Shaping a minibinder for a bacterial anti-sigma factor antagonist

How does a small protein hold on to a surface where greasy side chains, hydroxyl groups and charges lie side by side? It has to displace water from the nonpolar parts without leaving polar groups buried and unpaired. That is the problem posed by this mostly helical site on an anti-sigma factor antagonist from Bacillaceae.

The target sequence: MNLTINVVNEQPSKSIVYLAGEIDAYTAPDLKEALIPLMRQEEQVVEVDLAEVNYMDSTGLGTFISALKSSKEYNSKLTLVNIQDCVLRLFQITGLDEIMDIRASIRGGSE

The starting binder, 88 residues long: NNNFSKSQQELYERILRLMRDYERNVSSNYHIFAIKDKKTGKLYFISWERDPKTGKIPVVLSDEKGKEIGSTVGSLEEVAEWVVRQIQ

This is the structural model for those sequences.
Amino acid sequence: MNLTINVVNEQPSKSIVYLAGEIDAYTAPDLKEALIPLMRQEEQVVEVDLAEVNYMDSTGLGTFISALKSSKEYNSKLTLVNIQDCVLRLFQITGLDEIMDIRASIRGGSE
Amino acid sequence: NNNFSKSQQELYERILRLMRDYERNVSSNYHIFAIKDKKTGKLYFISWERDPKTGKIPVVLSDEKGKEIGSTVGSLEEVAEWVVRQIQ
Repeated sequence: MNLTINVVNEQPSKSIVYLAGEIDAYTAPDLKEALIPLMRQEEQVVEVDLAEVNYMDSTGLGTFISALKSSKEYNSKLTLVNIQDCVLRLFQITGLDEIMDIRASIRGGSE
Repeated sequence: NNNFSKSQQELYERILRLMRDYERNVSSNYHIFAIKDKKTGKLYFISWERDPKTGKIPVVLSDEKGKEIGSTVGSLEEVAEWVVRQIQ
């Protein structure tokens, strides 16, 4: 399995999703299944920790865009934290780094 | 054909490039990306799925709240033009 997904509920309205491995066409369905239901919970704050994600392609990018869209629909919040440079470049090339809430380091309570 | 203003033409070419690049680099038929209108700061979601039998592309455009603005079906160039006319 190329991707490990661990969801931790810190509070009734806050979840942290720890990812490890690779996000591609083979693993993106598993990520979507874990992430989208969280985004559909009104007022939910979801942090996705990418510290252990060393590869992502456009399928992975589409998964996070779908999650962002759900967050706008359900008034939840999506934040990406601890993103590695190799993955960050994909957001930068597409201009999505100006659209997604991306944090270079872990900051508790960041928006 | 499109009689686009300079800004509309720039947006059109960006949308075409993004859609072509996305399809080239993604194995699934369903695609989504987000764009930000630099003049208004408003966010839009463009989702599409190319029909492999006909080659035509159903496109859905959604607003910054994720609500569908509209949809169309056409060639890549036709749907990109349609998106530009919805945004600008």

Every structure and binding effect described here is predicted by computation rather than measured. Each round mutates the best design so far, called the parent, and is judged against it.

Does I32V help or harm binding? It harms, by prediction. The binder's Ile32, on the first strand, rests against Gly62, Ile65 and Ser66 of a target helix. Valine is one carbon smaller and may fill that space less well, though the variant cannot be placed reliably on the target. The starting design remains the parent.

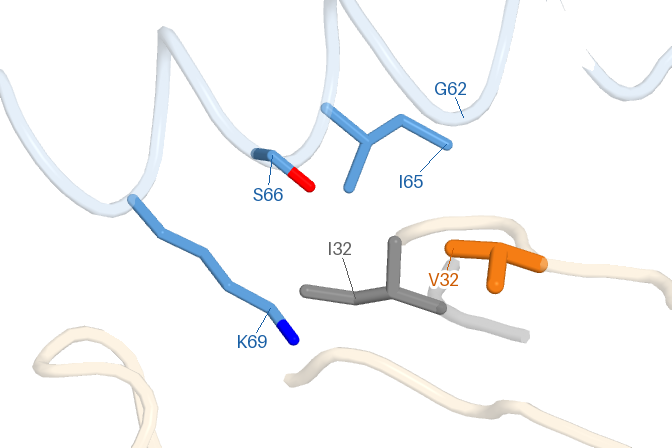
I32V beside target Gly62, Ile65, Ser66 and Lys69, with the old side chain in gray, the new one in orange and target residues in blue. Dashes in these pictures mark polar contacts in a single prediction; some don't hold up in repeat predictions, and the text doesn't count them.

Does F45Y make the association less stable? Yes, it is predicted to become less stable. On the binder's second strand, Phe45 lies against target Ile65, Leu68, Lys69 and Lys72, whose lysines offer nonpolar stems as well as charged tips. No dependable complex emerges with tyrosine, perhaps because its hydroxyl would have to shed water without finding a partner. Phe45 stays.

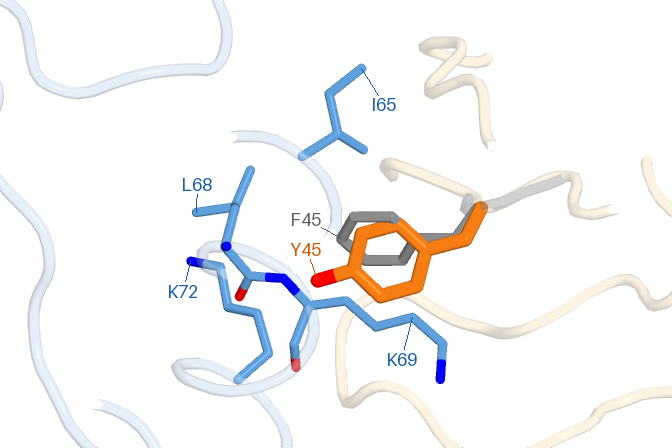
F45Y, overlaid on the parent's pose, with target Ile65, Leu68, Lys69 and Lys72.

Can the F33A variant out-bind the parent? No, its predicted binding falls short. Phe33, on the binder's first strand, only grazes target Ile65, so direct contact explains little. The alanine variant has no clear docking position and is dropped. Removing so much side chain may weaken the binder's own fold.

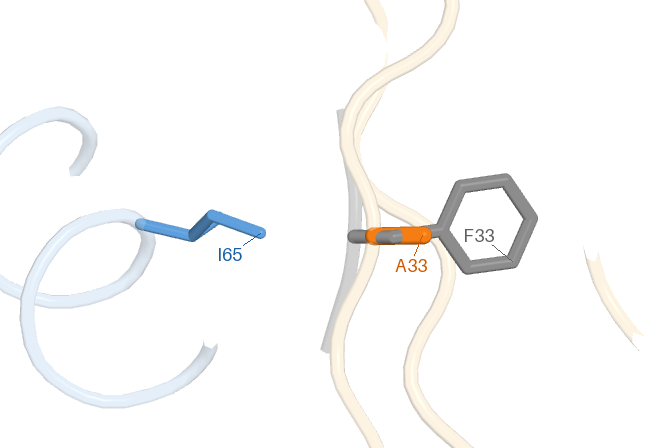
F33A near target Ile65.

In what direction, if any, does L43R move binding? Downward, in the prediction. The binder's Leu43, on the second strand, makes a nonpolar contact with target Ile99. Arginine brings a long, charged side chain that probably suits this neighbor poorly, and the variant's placement is uncertain. The parent is unchanged.

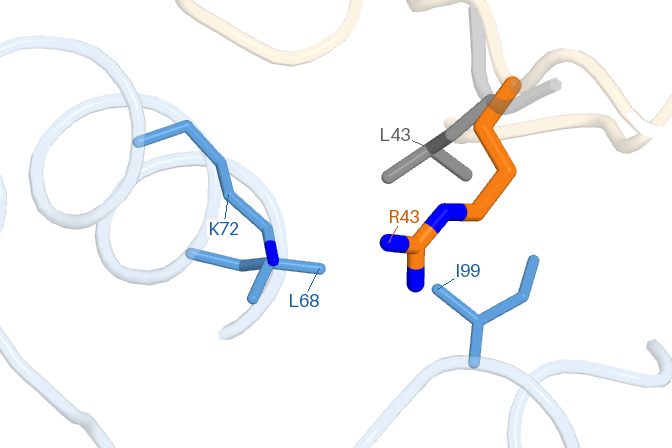
L43R, superimposed on the parent's pose, with target Leu68, Lys72 and Ile99.

Is Y22H a help or a harm to binding? A predicted harm. From the binder's first helix, Tyr22 leans on target Ser58 and hydrogen-bonds to the backbone of Ser58 and Gly62. Histidine is shorter and more polar, so it may be a poor substitute for the six-membered ring. It gives no trustworthy bound structure and is not kept.

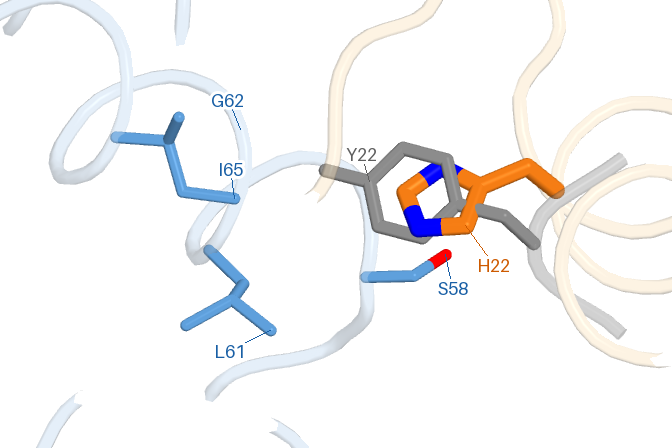
Y22H among target Ser58, Leu61, Gly62 and Ile65.

Does E64W destabilize the complex? Yes, the computed association is less stable. Glu64 sits in a binder loop and only brushes target Lys72. Tryptophan might forfeit a loose attraction between opposite charges, but the variant's position on the target is too uncertain to tell. Glu64 stays.

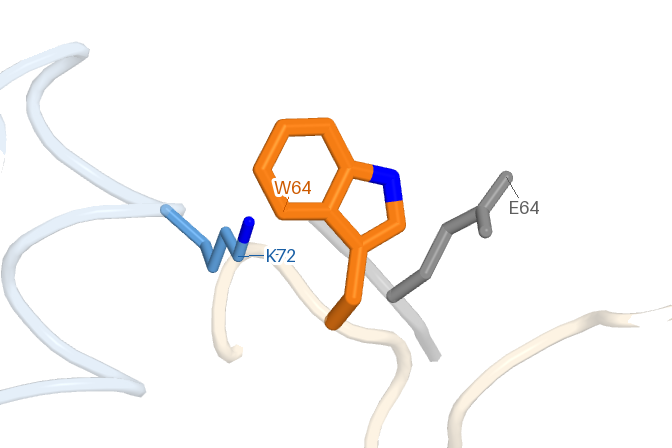
E64W, laid over the parent's pose, near target Lys72.

Can a variant carrying D21F, V26S and L43I out-bind the parent? Yes, and by a large predicted margin. In the binder's first helix, Asp21 has no steady contact, whereas Phe21 reaches target Thr94. In the following loop, Val26 rests on target Ser58 and Thr59, while Ser26 hydrogen-bonds to Thr59 and, through its own backbone, to Ser58. Binder Ile43 meets target Ile99 as leucine does.

Neighboring contacts shift too. Binder Leu18 now touches target Thr94, and the backbone of binder Asn25 bonds to target Ser58. Binder Tyr22 gains contact with target Leu61 while losing its bonds to the backbone of Ser58 and Gly62. Broader packing and better polar pairing plausibly both contribute, but no single mutation can take the credit. This variant becomes the parent.

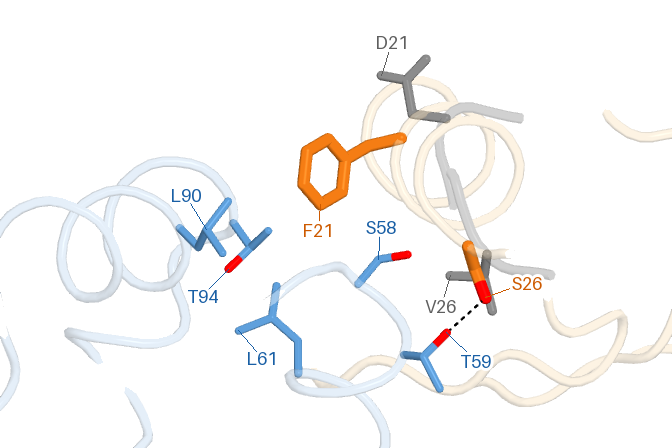
V26S and D21F with target Ser58, Thr59, Leu61, Leu90 and Thr94.

Which way, if any, do A34E, I43R and E64L together move binding? Sharply downward, by prediction. In the parent, Ala34 on the first strand lightly touches target Ile65, Leu96 and Ile99, Ile43 rests on target Ile99, and Glu64 skims target Lys72. Placing charges beside the nonpolar cluster is a likely cost, but the mutations are not separated and no reliable complex is obtained. None is kept.

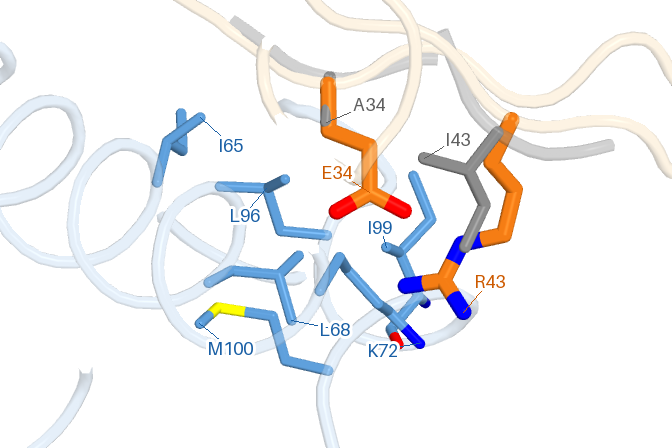
A34E and I43R, overlaid on the parent's pose, with target Ile65, Leu68, Lys72, Leu96, Ile99 and Met100.

Do N25H, I32T and K65E help or harm? Together they harm predicted binding, although the contacts look the same. The binder's His25, in the first helix, keeps the backbone bonding to target Ser58. Its Thr32 still meets target Gly62 and Ile65, and its loop residue Glu65, like Lys65, just skirts target Lys72 and Glu73. The contacts do not explain the loss, and the parent stands.

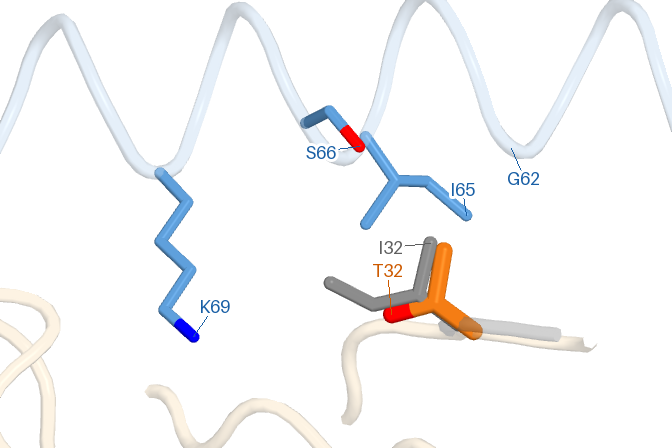
I32T beside target Gly62, Ile65, Ser66 and Lys69.

Does I32E make the association less stable? No, predicted stability is about the same. The binder's Glu32 gives up isoleucine's contact with target Gly62, stays against Ile65 and forms a salt bridge with Lys69. The charge pair may repay the lost packing, something valine and threonine cannot offer. With no clear gain, the parent keeps Ile32.

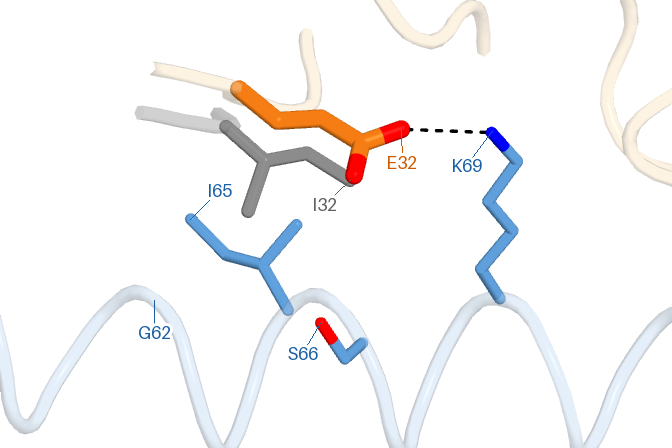
I32E with target Gly62, Ile65, Ser66 and Lys69.

Can the I32W variant out-bind the parent? No, it is predicted to fall far short. Binder Ile32 sits against target Gly62 and Ile65, where glycine's lack of a side chain lets a partner come close to the helix. A rigid indole probably cannot fit where a flexible glutamate can. The variant finds no convincing placement and is set aside.

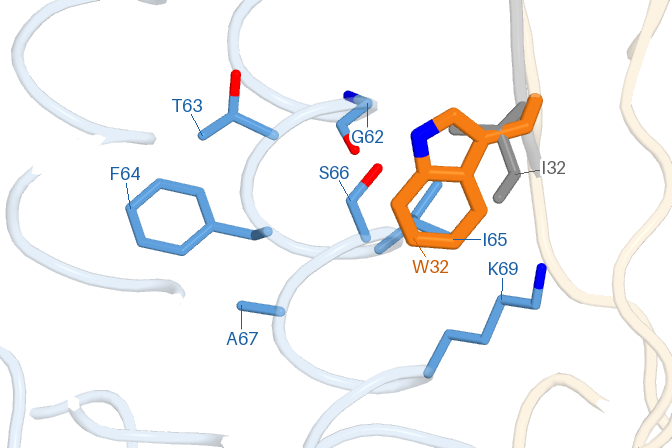
I32W, superimposed on the parent's pose, with target Gly62 through Ala67 and Lys69.

In what direction, if any, do S27T, I32T and I43K move binding? Far downward, as computed. The parent's loop residue Ser27 makes only glancing contact with target Ala25 and Thr59, while its Ile32 and Ile43 lie on target Ile65 and Ile99 respectively. Making both isoleucine positions polar may be the trouble, but without a dependable structure or separate tests the blame cannot be divided. The parent is retained.

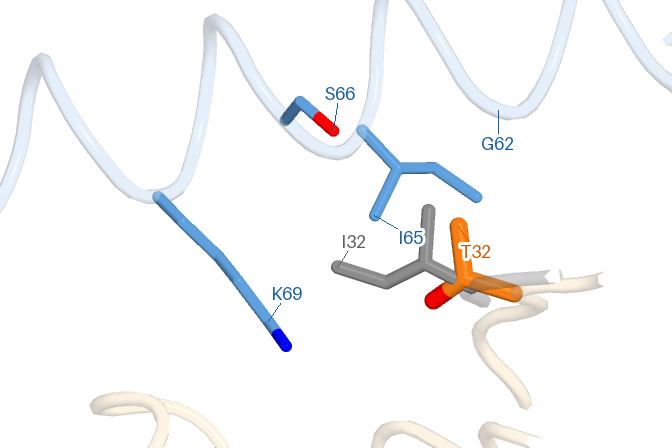
I32T near target Gly62, Ile65, Ser66 and Lys69.

Does N25F help or harm binding? Neither, really, according to the prediction. Binder Asn25 hydrogen-bonds to target Ser58 through its backbone, and Phe25 does the same. A contact made by the main chain can survive a drastic change of side chain, which likely explains the tie. Asn25 stays.

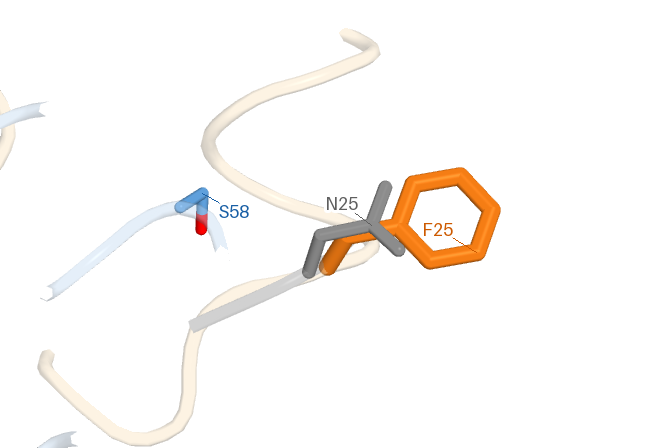
N25F beside target Ser58.

Does A34F make the complex less stable? Yes, much less stable in the prediction. The binder's Ala34 only just reaches target Ile65, Leu96 and Ile99, which can look like a hollow waiting to be filled. Yet phenylalanine yields no credible bound arrangement, suggesting that the space is too tight for a ring, however suitable its chemistry. Alanine is kept.

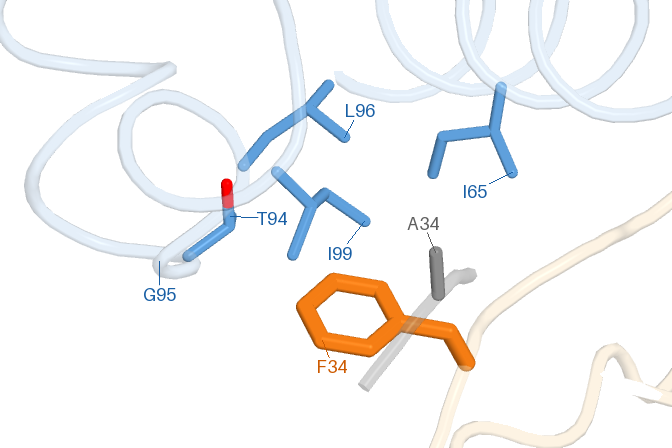
A34F among target Ile65, Thr94, Gly95, Leu96 and Ile99.

Can the Y22F variant out-bind the parent? Yes, it is predicted to. Binder Phe22 keeps tyrosine's packing against target Ser58, Leu61 and Ile65, but loses the contact with Thr94 and the hydrogen bond from its own backbone to Ser58. Elsewhere, binder Phe45 picks up target Lys72. In this parent, Tyr22 no longer bonds to the target's backbone, so its hydroxyl may cost more to bury than it returns. Unlike histidine, phenylalanine preserves the nonpolar ring. This variant becomes the parent.

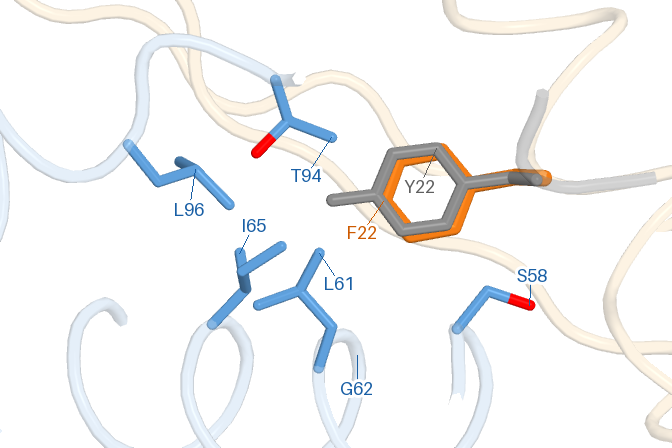
Y22F with target Ser58, Leu61, Gly62, Ile65, Thr94 and Leu96.

Which way, if any, does K65W shift binding? The predicted shift is downward. In the current parent, loop residue Lys65 shares a backbone-to-backbone hydrogen bond with target Glu73, whereas Trp65 merely brushes target Lys72 and Glu73. Binder Phe22 and Asn25 gain backbone bonds to target Ser58, but Phe22 leaves target Ile65 and binder Phe45 leaves target Lys72. The bulky ring may tilt the binder away from useful packing. Lysine stays.

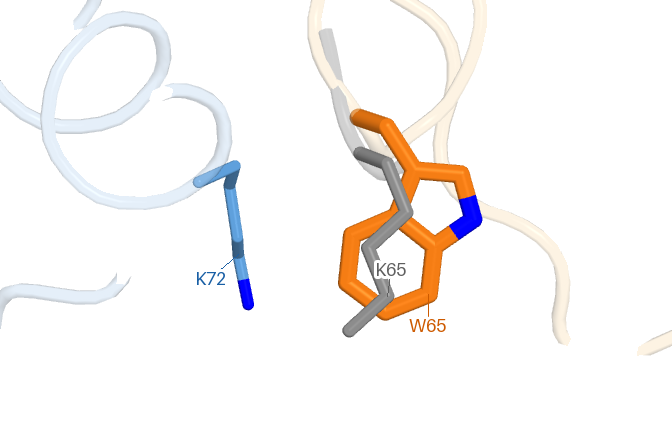
K65W near target Lys72.

Does I43N help or harm? It harms modelled binding. Binder Asn43 still touches target Ile99, but an amide is probably a poorer partner for that hydrocarbon than isoleucine is. Binder Phe22 also loses target Ile65, and binder Lys36 loses its hydrogen bond to the backbone of target Glu98. The parent keeps Ile43.

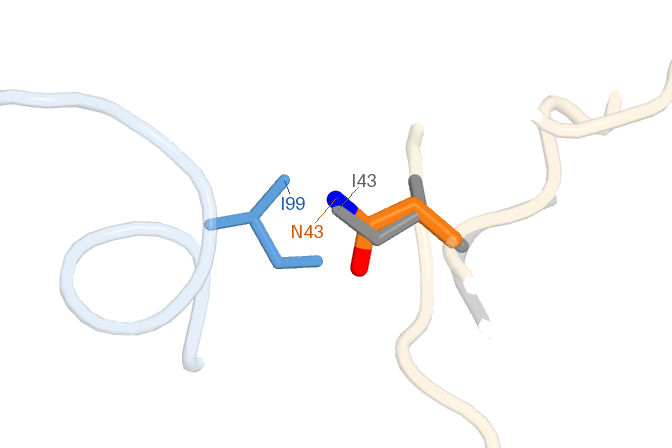
I43N beside target Ile99.

Does F33L make the association less stable? No, it is predicted to become more stable. Binder Leu33, like Phe33, scarcely meets target Ile65, so the contacts do not account for the gain. Since alanine fares worse in the starting design, this position may need a sizeable nonpolar group to support the strand, with leucine the better fit. F33L is kept.

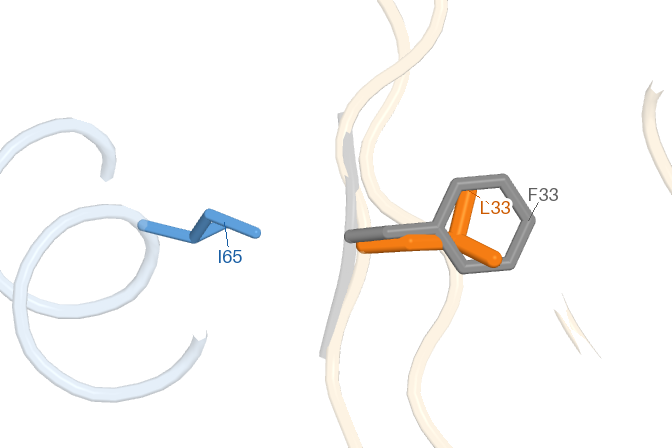
F33L near target Ile65.

The best design of the series carries D21F, Y22F, V26S, F33L and L43I. Its predicted binding is far better than that of the starting design, and its interface is modelled with confidence.

Its sequence: NNNFSKSQQELYERILRLMRFFERNSSSNYHILAIKDKKTGKIYFISWERDPKTGKIPVVLSDEKGKEIGSTVGSLEEVAEWVVRQIQ

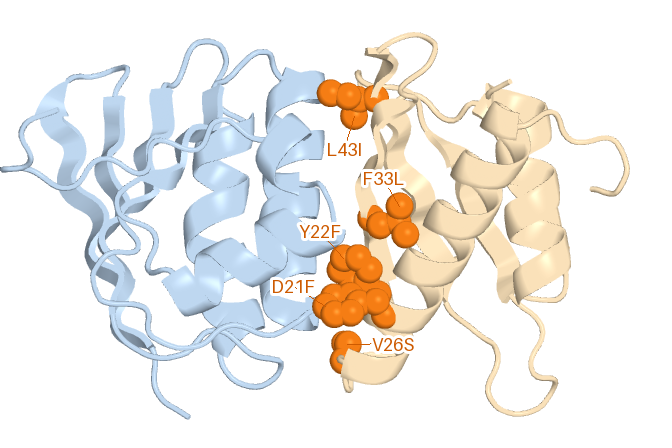
The whole final complex, with the target in pale blue, the binder in pale orange and the side chains that differ from the start as orange spheres.

For this target, the predictions favor closely fitted nonpolar contacts bordered by hydrogen bonds. On the binder's first helix, phenylalanine is the preferred residue tried at 22, facing target Ser58, Leu61 and Ile65. Binder Leu18 and Phe21 cover target Thr94, and a small hydroxyl side chain at 26 pairs with target Thr59, although Phe21 and Ser26 are supported only as part of a combination. Binder Arg17 and Lys36 bond to the target's backbone at Ile93 and Glu98 respectively, while binder position 25 holds target Ser58 through its main chain and tolerates a very different side chain.

On the binder's strands, the predictions favor isoleucine at 32, or equally a glutamate that reaches target Lys69, along with leucine at 33 and a small alanine at 34. They also favor a branched nonpolar residue at 43 against target Ile99, and phenylalanine over tyrosine at 45 against target Ile65, Leu68 and Lys69. They argue against large rings at binder positions 32 and 34, trimming 32 to valine or 33 to alanine, histidine at 22, polar or charged groups at 43, and tryptophan in the loop at 64 or 65.